# A nanobody on the helical face of a RelE/ParE toxin

The target is a RelE/ParE family toxin from a type II toxin-antitoxin system in a Spirochaetaceae bacterium, and the binder is a nanobody.

Target sequence: MIRIIWSTIAAQDLDDIVSWILDNHSTRQAESFVNTIDAEVQQLLQQPQSGRVIPELERQNITKYHELVLPPWRLFYTIDSDQVLIHAVIDGKRNIEDVLLRRNIR

Starting nanobody: QVQLVESGGGLVQAEGSLRLSCLVSGDVPFYLVMGWYRQAPGKQREFVARIGLFGGIKYADSVRGRFTISKDNSKKTLYLQMGSLQPEDTAVYYCRLYSDGVYWGQGTQVTVSS

Co-folded model of the target and the binder:
């Protein structure tokens, strides 16, 4: 049975996005975002490979990272046996290499 | 009817500690974000700490390392453990909840004497 595991940093990403939406838009839009994320991630329980390999990393022969593209956000994950590990949820305009370097060095 | 009721404020000496509580009375469909804000006399209300639906925590730089936010969902209660208190922490502390709307408490006074 597939399990979805959120890293501590990815959970923080989600809460930062929710807080940003609340500050700049509305509670309804924040709720809609949460529902969208939940629905899209639930699909990974059935089809964990449904997210594409992250193109920026594929060009460097790094193929273990997958993404769901949920504009304006990108959700990055890996698959390890029966686990889907969600590593990040970021604005699609951010540099993915910078995000991964900062989190990998730690 | 939803109300946020703060408690635990008071007078404390510098370097002392206080624990604030915020009880959510009434029913809300969910808790998107809960947090603490404070307002000193003559100043704007400022962010202190928040805890999100997914457990993400954020602190203002001025309180990081001294304050700890937590929640107990079964008791519908948000907490702020305040340590190493300084006179600059003197303020009215407010609880805030984002749910189906934005809710504020009435505030609890914290006074830190030298």

The nanobody rests against a helical face of the toxin. From its CDR2 loop, Phe54 lies among target Ala11, Leu14, Asp15 and Val34, the backbone hydrogen-bonds to target Asp15, and Arg50 forms a salt bridge with target Asp16. In CDR1, Phe30 leans on target Glu31 and Val33 on target Leu22, which also meets Tyr98 of CDR3. Residues are numbered sequentially along each chain, without an antibody numbering scheme.

Nothing here is measured in a lab: both the structures and the outcomes come from computation. Each round changes the working design, the best one so far.

## CDR2 and the patch around target Leu14

Is the F54M variant predicted to bind better than the starting design, worse, or the same? Better. Like the phenylalanine, binder Met54 touches target Ala11, Leu14 and Asp15 and hydrogen-bonds to Asp15 through its backbone, but it trades target Val34 for Trp6. A flexible, nonpolar chain probably follows this surface more closely than a rigid ring. The working design now carries Met54.

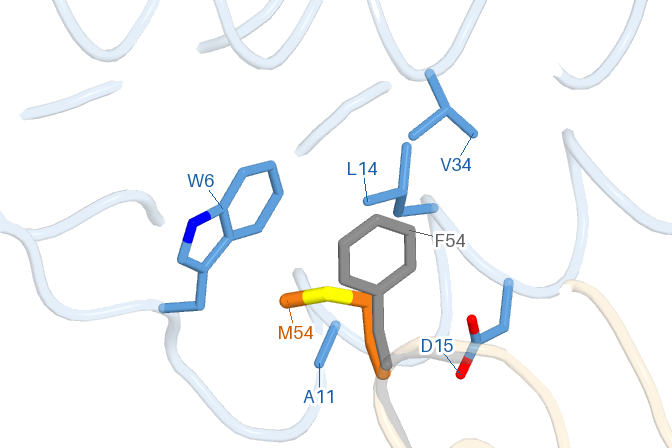
F54M beside target Trp6, Ala11, Leu14, Asp15 and Val34, with the old side chain gray, the new one orange and target residues blue. The close-ups each come from a single predicted structure, whose polar contacts are dashed; the text goes by what most predictions agree on, which may be fewer bonds.

## CDR1 and its neighbors along the helices

If the binder carried F30R and G56T, would its predicted binding get stronger? Yes, much stronger. Where Phe30 only rested against target Glu31, Arg30 lies along target Val34, hydrogen-bonds to Asn35 and forms a salt bridge with Asp38. Binder Thr56 keeps the backbone bond to target Asp15 and adds hydrogen bonding and packing there. A positive charge and a hydroxyl both suit an acidic surface, though their shares of the gain cannot be separated. Both are kept.

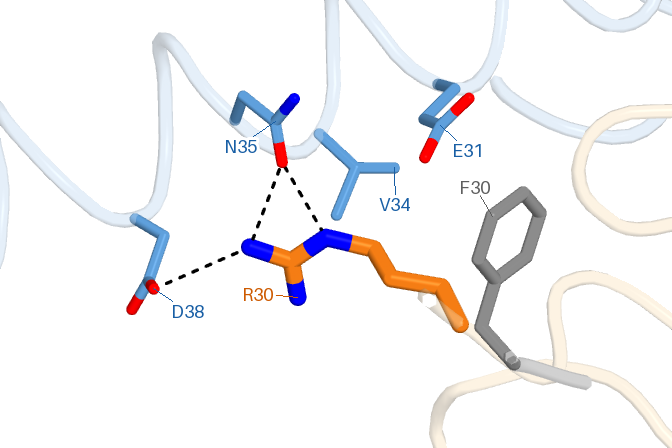
F30R with target Glu31, Val34, Asn35 and Asp38.

In which direction does L32Y push predicted binding? Sharply downward. Binder Leu32 nestles among target Val18, Ala30, Glu31 and Val34, whereas the tyrosine finds no lasting contact. Binder Arg30 also lets go of target Val34 and Asn35. In this design, the larger ring seems to fit poorly and unsettle the loop. Leu32 stays.

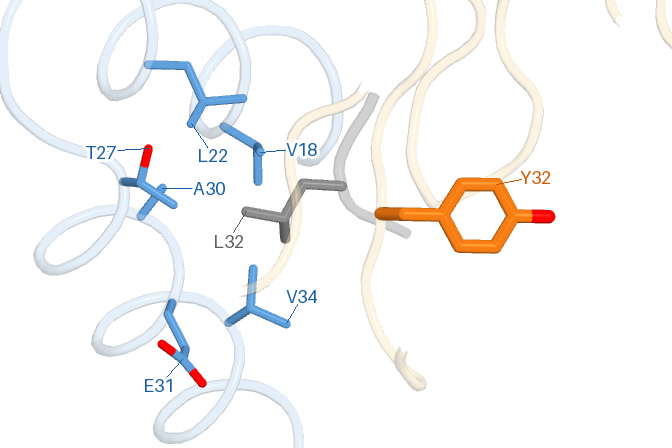
L32Y with target Val18, Leu22, Thr27, Ala30, Glu31 and Val34.

Does L32Y paired with V102I come out better, worse or the same in the prediction? Far worse. Binder Ile102 packs against target Thr27, which the valine only grazed, but Tyr32 again has no stable partner, Arg30 loses the same contacts, and the nanobody shifts. Given the previous round, the tyrosine is the likely cause. Neither change is kept.

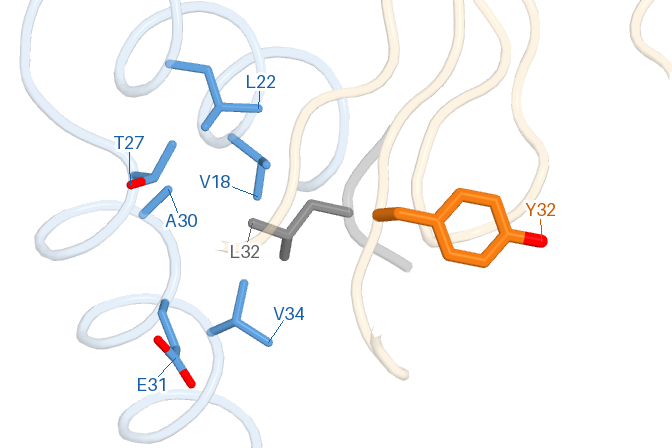
L32Y, from the variant with V102I, near target Val18, Leu22, Thr27, Ala30, Glu31 and Val34.

Would V33E, I57T, Y98A and G101S together strengthen modelled binding? Yes, they would. Binder Glu33 retains the valine's contact with target Leu22 and adds a hydrogen bond to target Ser19. Ala98 still meets target Leu22 but gives up the tyrosine's contact with Thr27, while Thr57 and Ser101 merely brush the toxin. Elsewhere, binder Arg50 pairs with target Asp16 and Leu32 loosens its hold. No single change can take the credit, and all four join the working design.

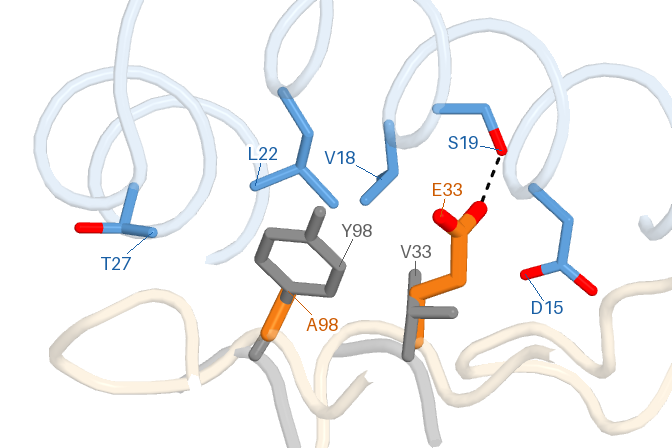
V33E and Y98A with target Asp15, Val18, Ser19, Leu22 and Thr27.

Which way do L32Y and S101G now move predicted binding? Hardly at all. Binder Leu32 touches the target only lightly in this working design, and Tyr32 manages to pack against target Glu31 and Val34, although Arg30 again loses Val34 and Asn35. Gly101 skims target Thr27 as the serine did. The cost of a tyrosine at 32 apparently depends on the rest of the binder. The pair is set aside.

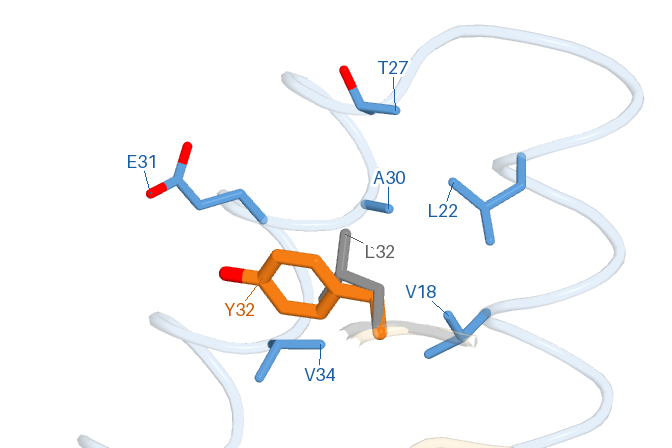
L32Y, from the variant with S101G, beside target Val18, Leu22, Thr27, Ala30, Glu31 and Val34.

## Around target Asp15 and Ser19

Is a variant with E33R and G52T expected to bind better, worse or the same? About the same. Binder Arg33 keeps the links to target Ser19 and Leu22 and adds a salt bridge to Asp23. Thr52, replacing a glycine with little contact, packs on target Asp15 and Val18 and hydrogen-bonds to Ser19. However, binder Arg50 loses target Asp16, and Thr56 loses target Ala11 and Gln12. Gains and losses may cancel, and neither change is adopted.

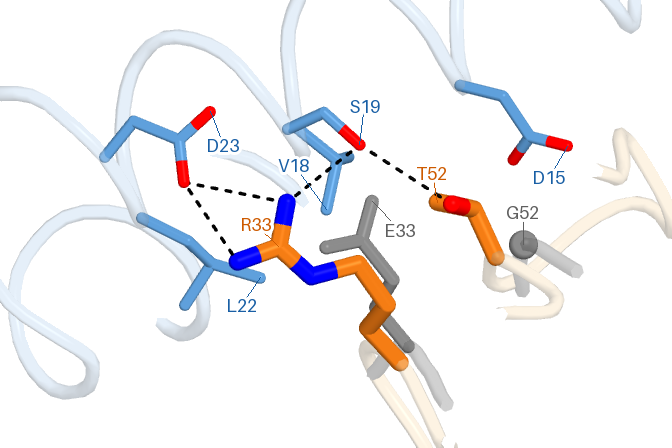
E33R and G52T with target Asp15, Val18, Ser19, Leu22 and Asp23.

If the binder carried L32V, E33R, M54Q and T56S, would predicted binding improve? No, it would weaken greatly. The model cannot place this variant reliably, so there are no new contacts to read. The changes shorten binder Leu32, reverse the charge at 33, make 54 polar and remove the methyl group of Thr56. Lost nonpolar packing is plausible but unproven, and all four are dropped.

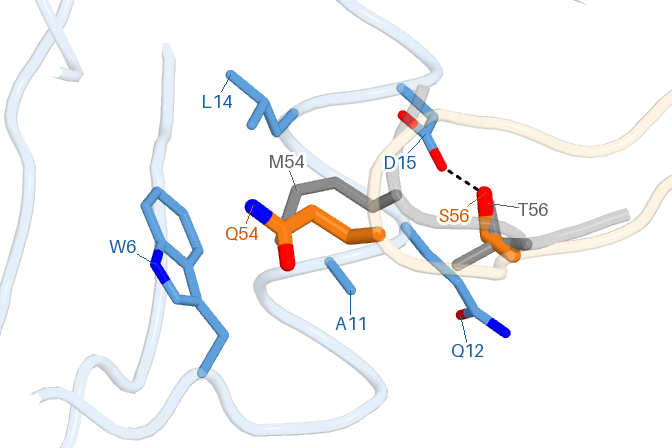
T56S and M54Q with target Trp6, Ala11, Gln12, Leu14 and Asp15.

Where does L53I send modelled binding? It stays about level. Isoleucine reproduces the leucine's backbone bond to target Asp15 and its packing on target Val34, though binder Arg30 slips off Val34. Either branched, nonpolar side chain seems adequate. Leu53 remains.

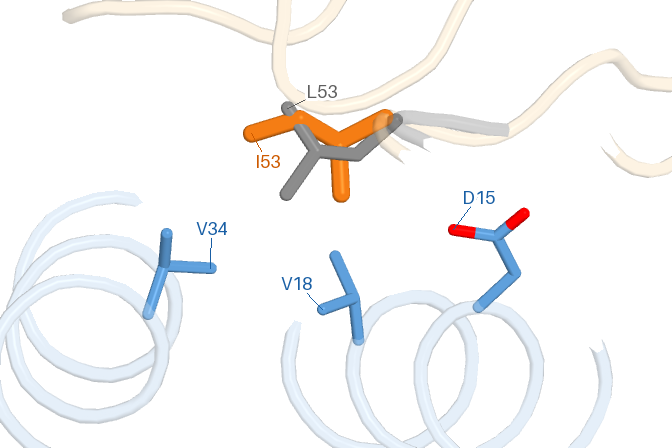
L53I with target Asp15, Val18 and Val34.

Do M54Y, G55R, A98Y and S101Y make predicted binding better, worse or the same? Worse. Binder Tyr54 holds target Leu14 and Asp15 but misses Trp6 and Ala11, and binder Arg30 loses target Val34 and its bridge to Asp38. Arg55 bonds to target Asp15 through its backbone, Tyr98 gains a hydrogen bond to target Asp23, and Tyr101 stays peripheral. The losses at 54 and 30 probably outweigh these additions. None is retained.

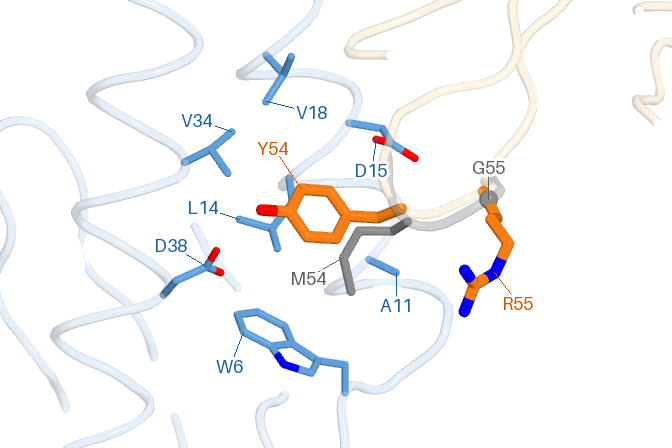
M54Y and G55R with target Trp6, Ala11, Leu14, Asp15, Val18, Val34 and Asp38.

Would G52E and S99D tighten binding in the model? No, they would weaken it severely. Both replaced residues had little contact with the toxin. Now binder Glu52 sits near target Asp15 and Asp16, Asp99 sits near target Glu31, and the bridge from binder Arg50 to target Asp16 is gone. Repulsion between negative charges is the likely explanation, at either site or both. The working design is unchanged.

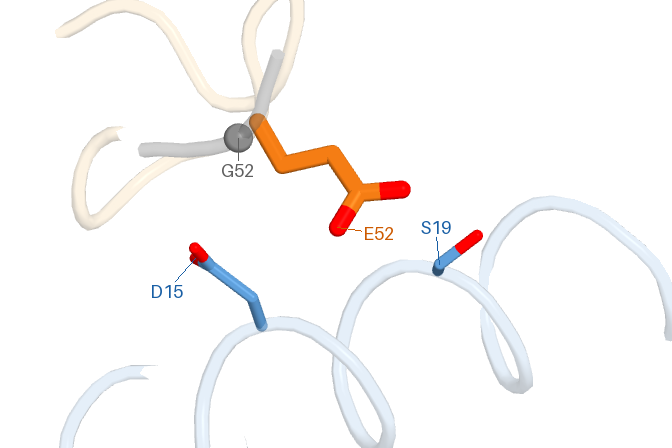
G52E with target Asp15 and Ser19.

In which direction do E33D, R50T, T56D and S101N push predicted binding? Steeply downward. The nanobody adopts a different pose, with its Asp33 and Asp56 pairing with target Lys64, and Asp56 also meeting target Tyr65 and His87. Thr50 and Asn101 find no lasting partner. Removing the arginine that paired with target Asp16, while putting an acid where Thr56 met target Asp15, probably makes the original site unfavorable. The set is discarded.

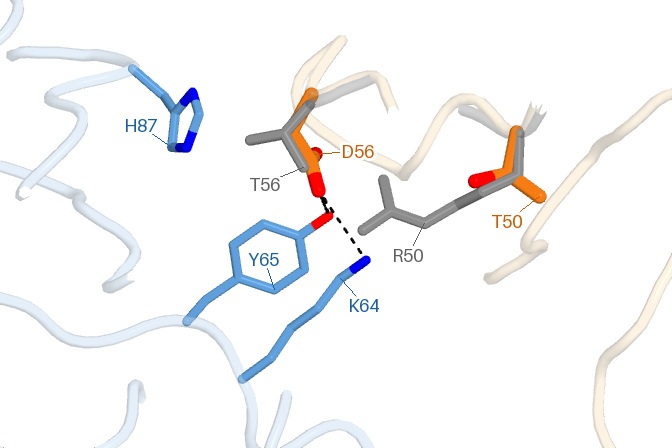
T56D and R50T near target Lys64, Tyr65 and His87, with the old binder laid onto the new pose.

Is M54G predicted to be better, worse or the same? Worse. Glycine preserves the backbone bond to target Asp15 but loses the methionine's packing against target Trp6, Ala11, Leu14 and Asp15. Because this change comes alone, it is good evidence that the side chain itself contributes. Met54 stays.

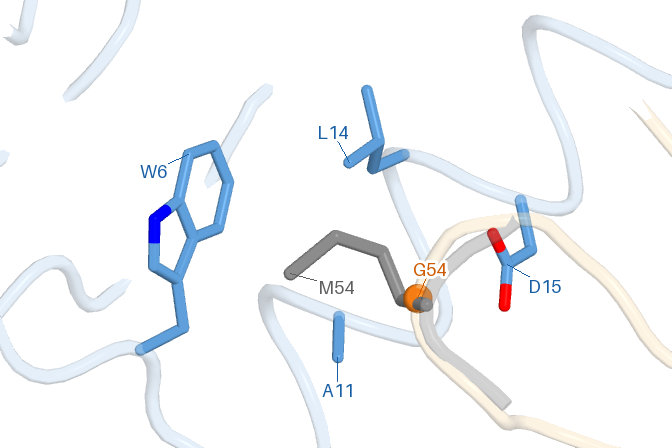
M54G with target Trp6, Ala11, Leu14 and Asp15.

## CDR3 beside target Thr27

If the binder carried S101I, would its computed binding get stronger? No, it would stay about the same. Isoleucine, like serine, only grazes target Thr27. A greasier side chain presumably gains little where there is so little to bury it against. Ser101 remains.

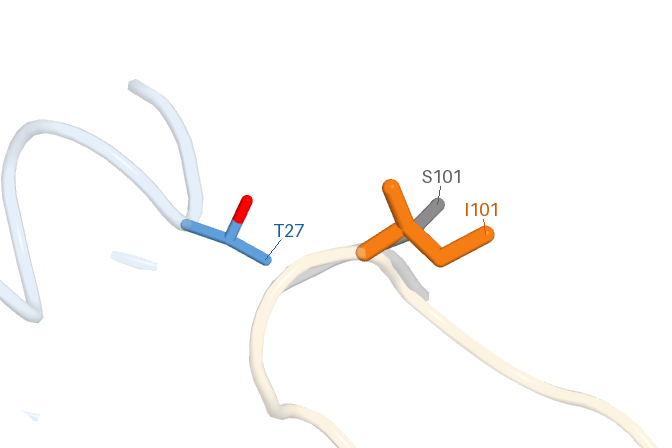
S101I beside target Thr27.

Which way does S99M shift predicted binding? Neither way, to speak of. The longer methionine makes only the same glancing contact with target Thr27. Elsewhere, binder Leu53 picks up target Val18 while Arg30 loses target Val34. This position seems to offer little packing, and Ser99 is retained.

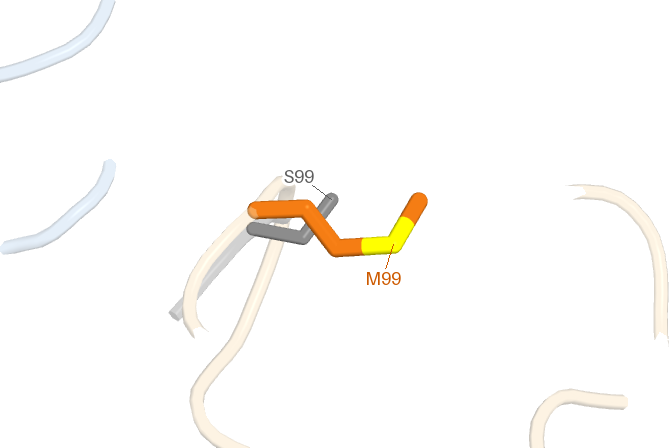
S99M, with no target residue close enough to be drawn.

## Binder positions 52 and 53 and the loops around them

With G52Y, L53E, S99T and S101G, is modelled binding better, worse or the same? Worse. Binder Tyr52 packs on target Asp15 and Ser19 and hydrogen-bonds to Ser19, but binder Glu33 loses that serine and Arg50 loses target Asp16. Glu53 keeps the backbone bond to target Asp15 without the leucine's packing on Val34. Thr99 and Gly101 remain at the fringe. Crowding at 52 and an acid in a nonpolar spot could both contribute. None carries forward.

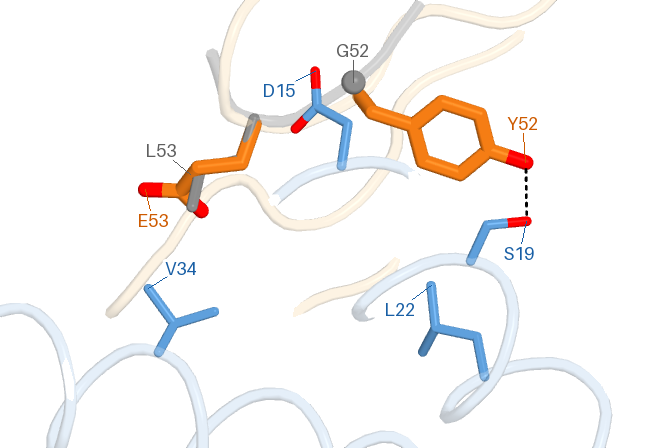
L53E and G52Y with target Asp15, Ser19, Leu22 and Val34.

Would L32A, G52F, L53V and R96K strengthen predicted binding? No, it would fall a long way. No dependable pose emerges, so contacts cannot explain the result. The changes trim two binder leucines, put a ring in place of Gly52, and replace the arginine that pairs with target Asp23. Any could matter, and all are left behind.

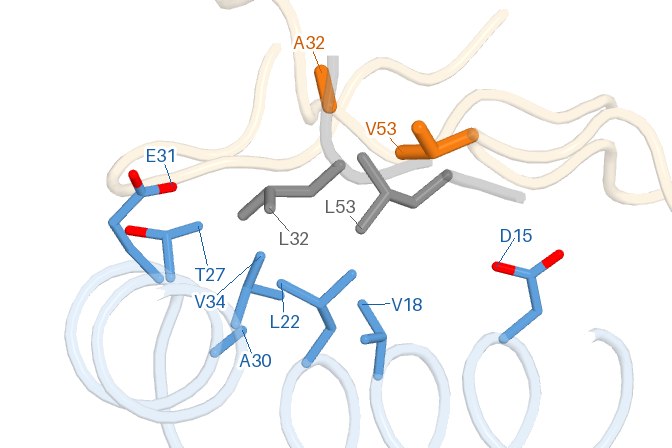
L32A and L53V near target Asp15, Val18, Leu22, Thr27, Ala30, Glu31 and Val34, with the variant laid onto the earlier design's pose.

## What this target wants

The best design is the one from round five, carrying F30R, V33E, F54M, G56T, I57T, Y98A and G101S. It is predicted to bind far better than the start, and its interface is modelled with confidence.

Final nanobody: QVQLVESGGGLVQAEGSLRLSCLVSGDVPRYLEMGWYRQAPGKQREFVARIGLMGTTKYADSVRGRFTISKDNSKKTLYLQMGSLQPEDTAVYYCRLASDSVYWGQGTQVTVSS

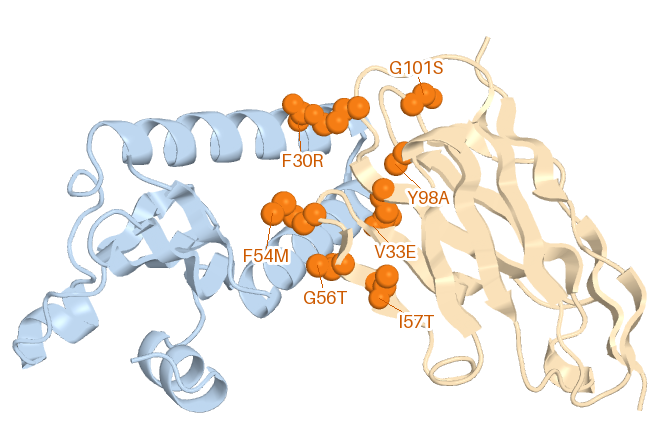
The whole final complex, with the target pale blue, the binder pale orange and side chains that differ from the start as orange spheres.

The predictions favor a binder that answers this face's acids with positive charges and hydrogen-bond donors. In the best design, binder Arg30 pairs with target Glu31 and Asp38, Arg50 with Asp16, and Arg96 with Asp23. Binder Thr56 and the CDR2 backbone hold target Asp15.

Between those charges, the predictions favor moderately sized nonpolar side chains: methionine at binder 54 against target Trp6, Ala11 and Leu14, and leucine or isoleucine at 53 against target Val34. Binder 33 seems suited to a long polar side chain that meets both target Ser19 and Leu22, with alanine at 98 enough to touch Leu22 as well. Extra nonpolar bulk at 99 or 101 brings no predicted gain.

The predictions argue against stripping the side chain from binder 54, and mark tyrosine at 32 as a risk that depends on context. With less certainty, since these changes come in groups, they also disfavor large rings at 52, the loss of Arg50, and new acids at 52, 53, 56 or 99, where the toxin's own negative charges lie close by.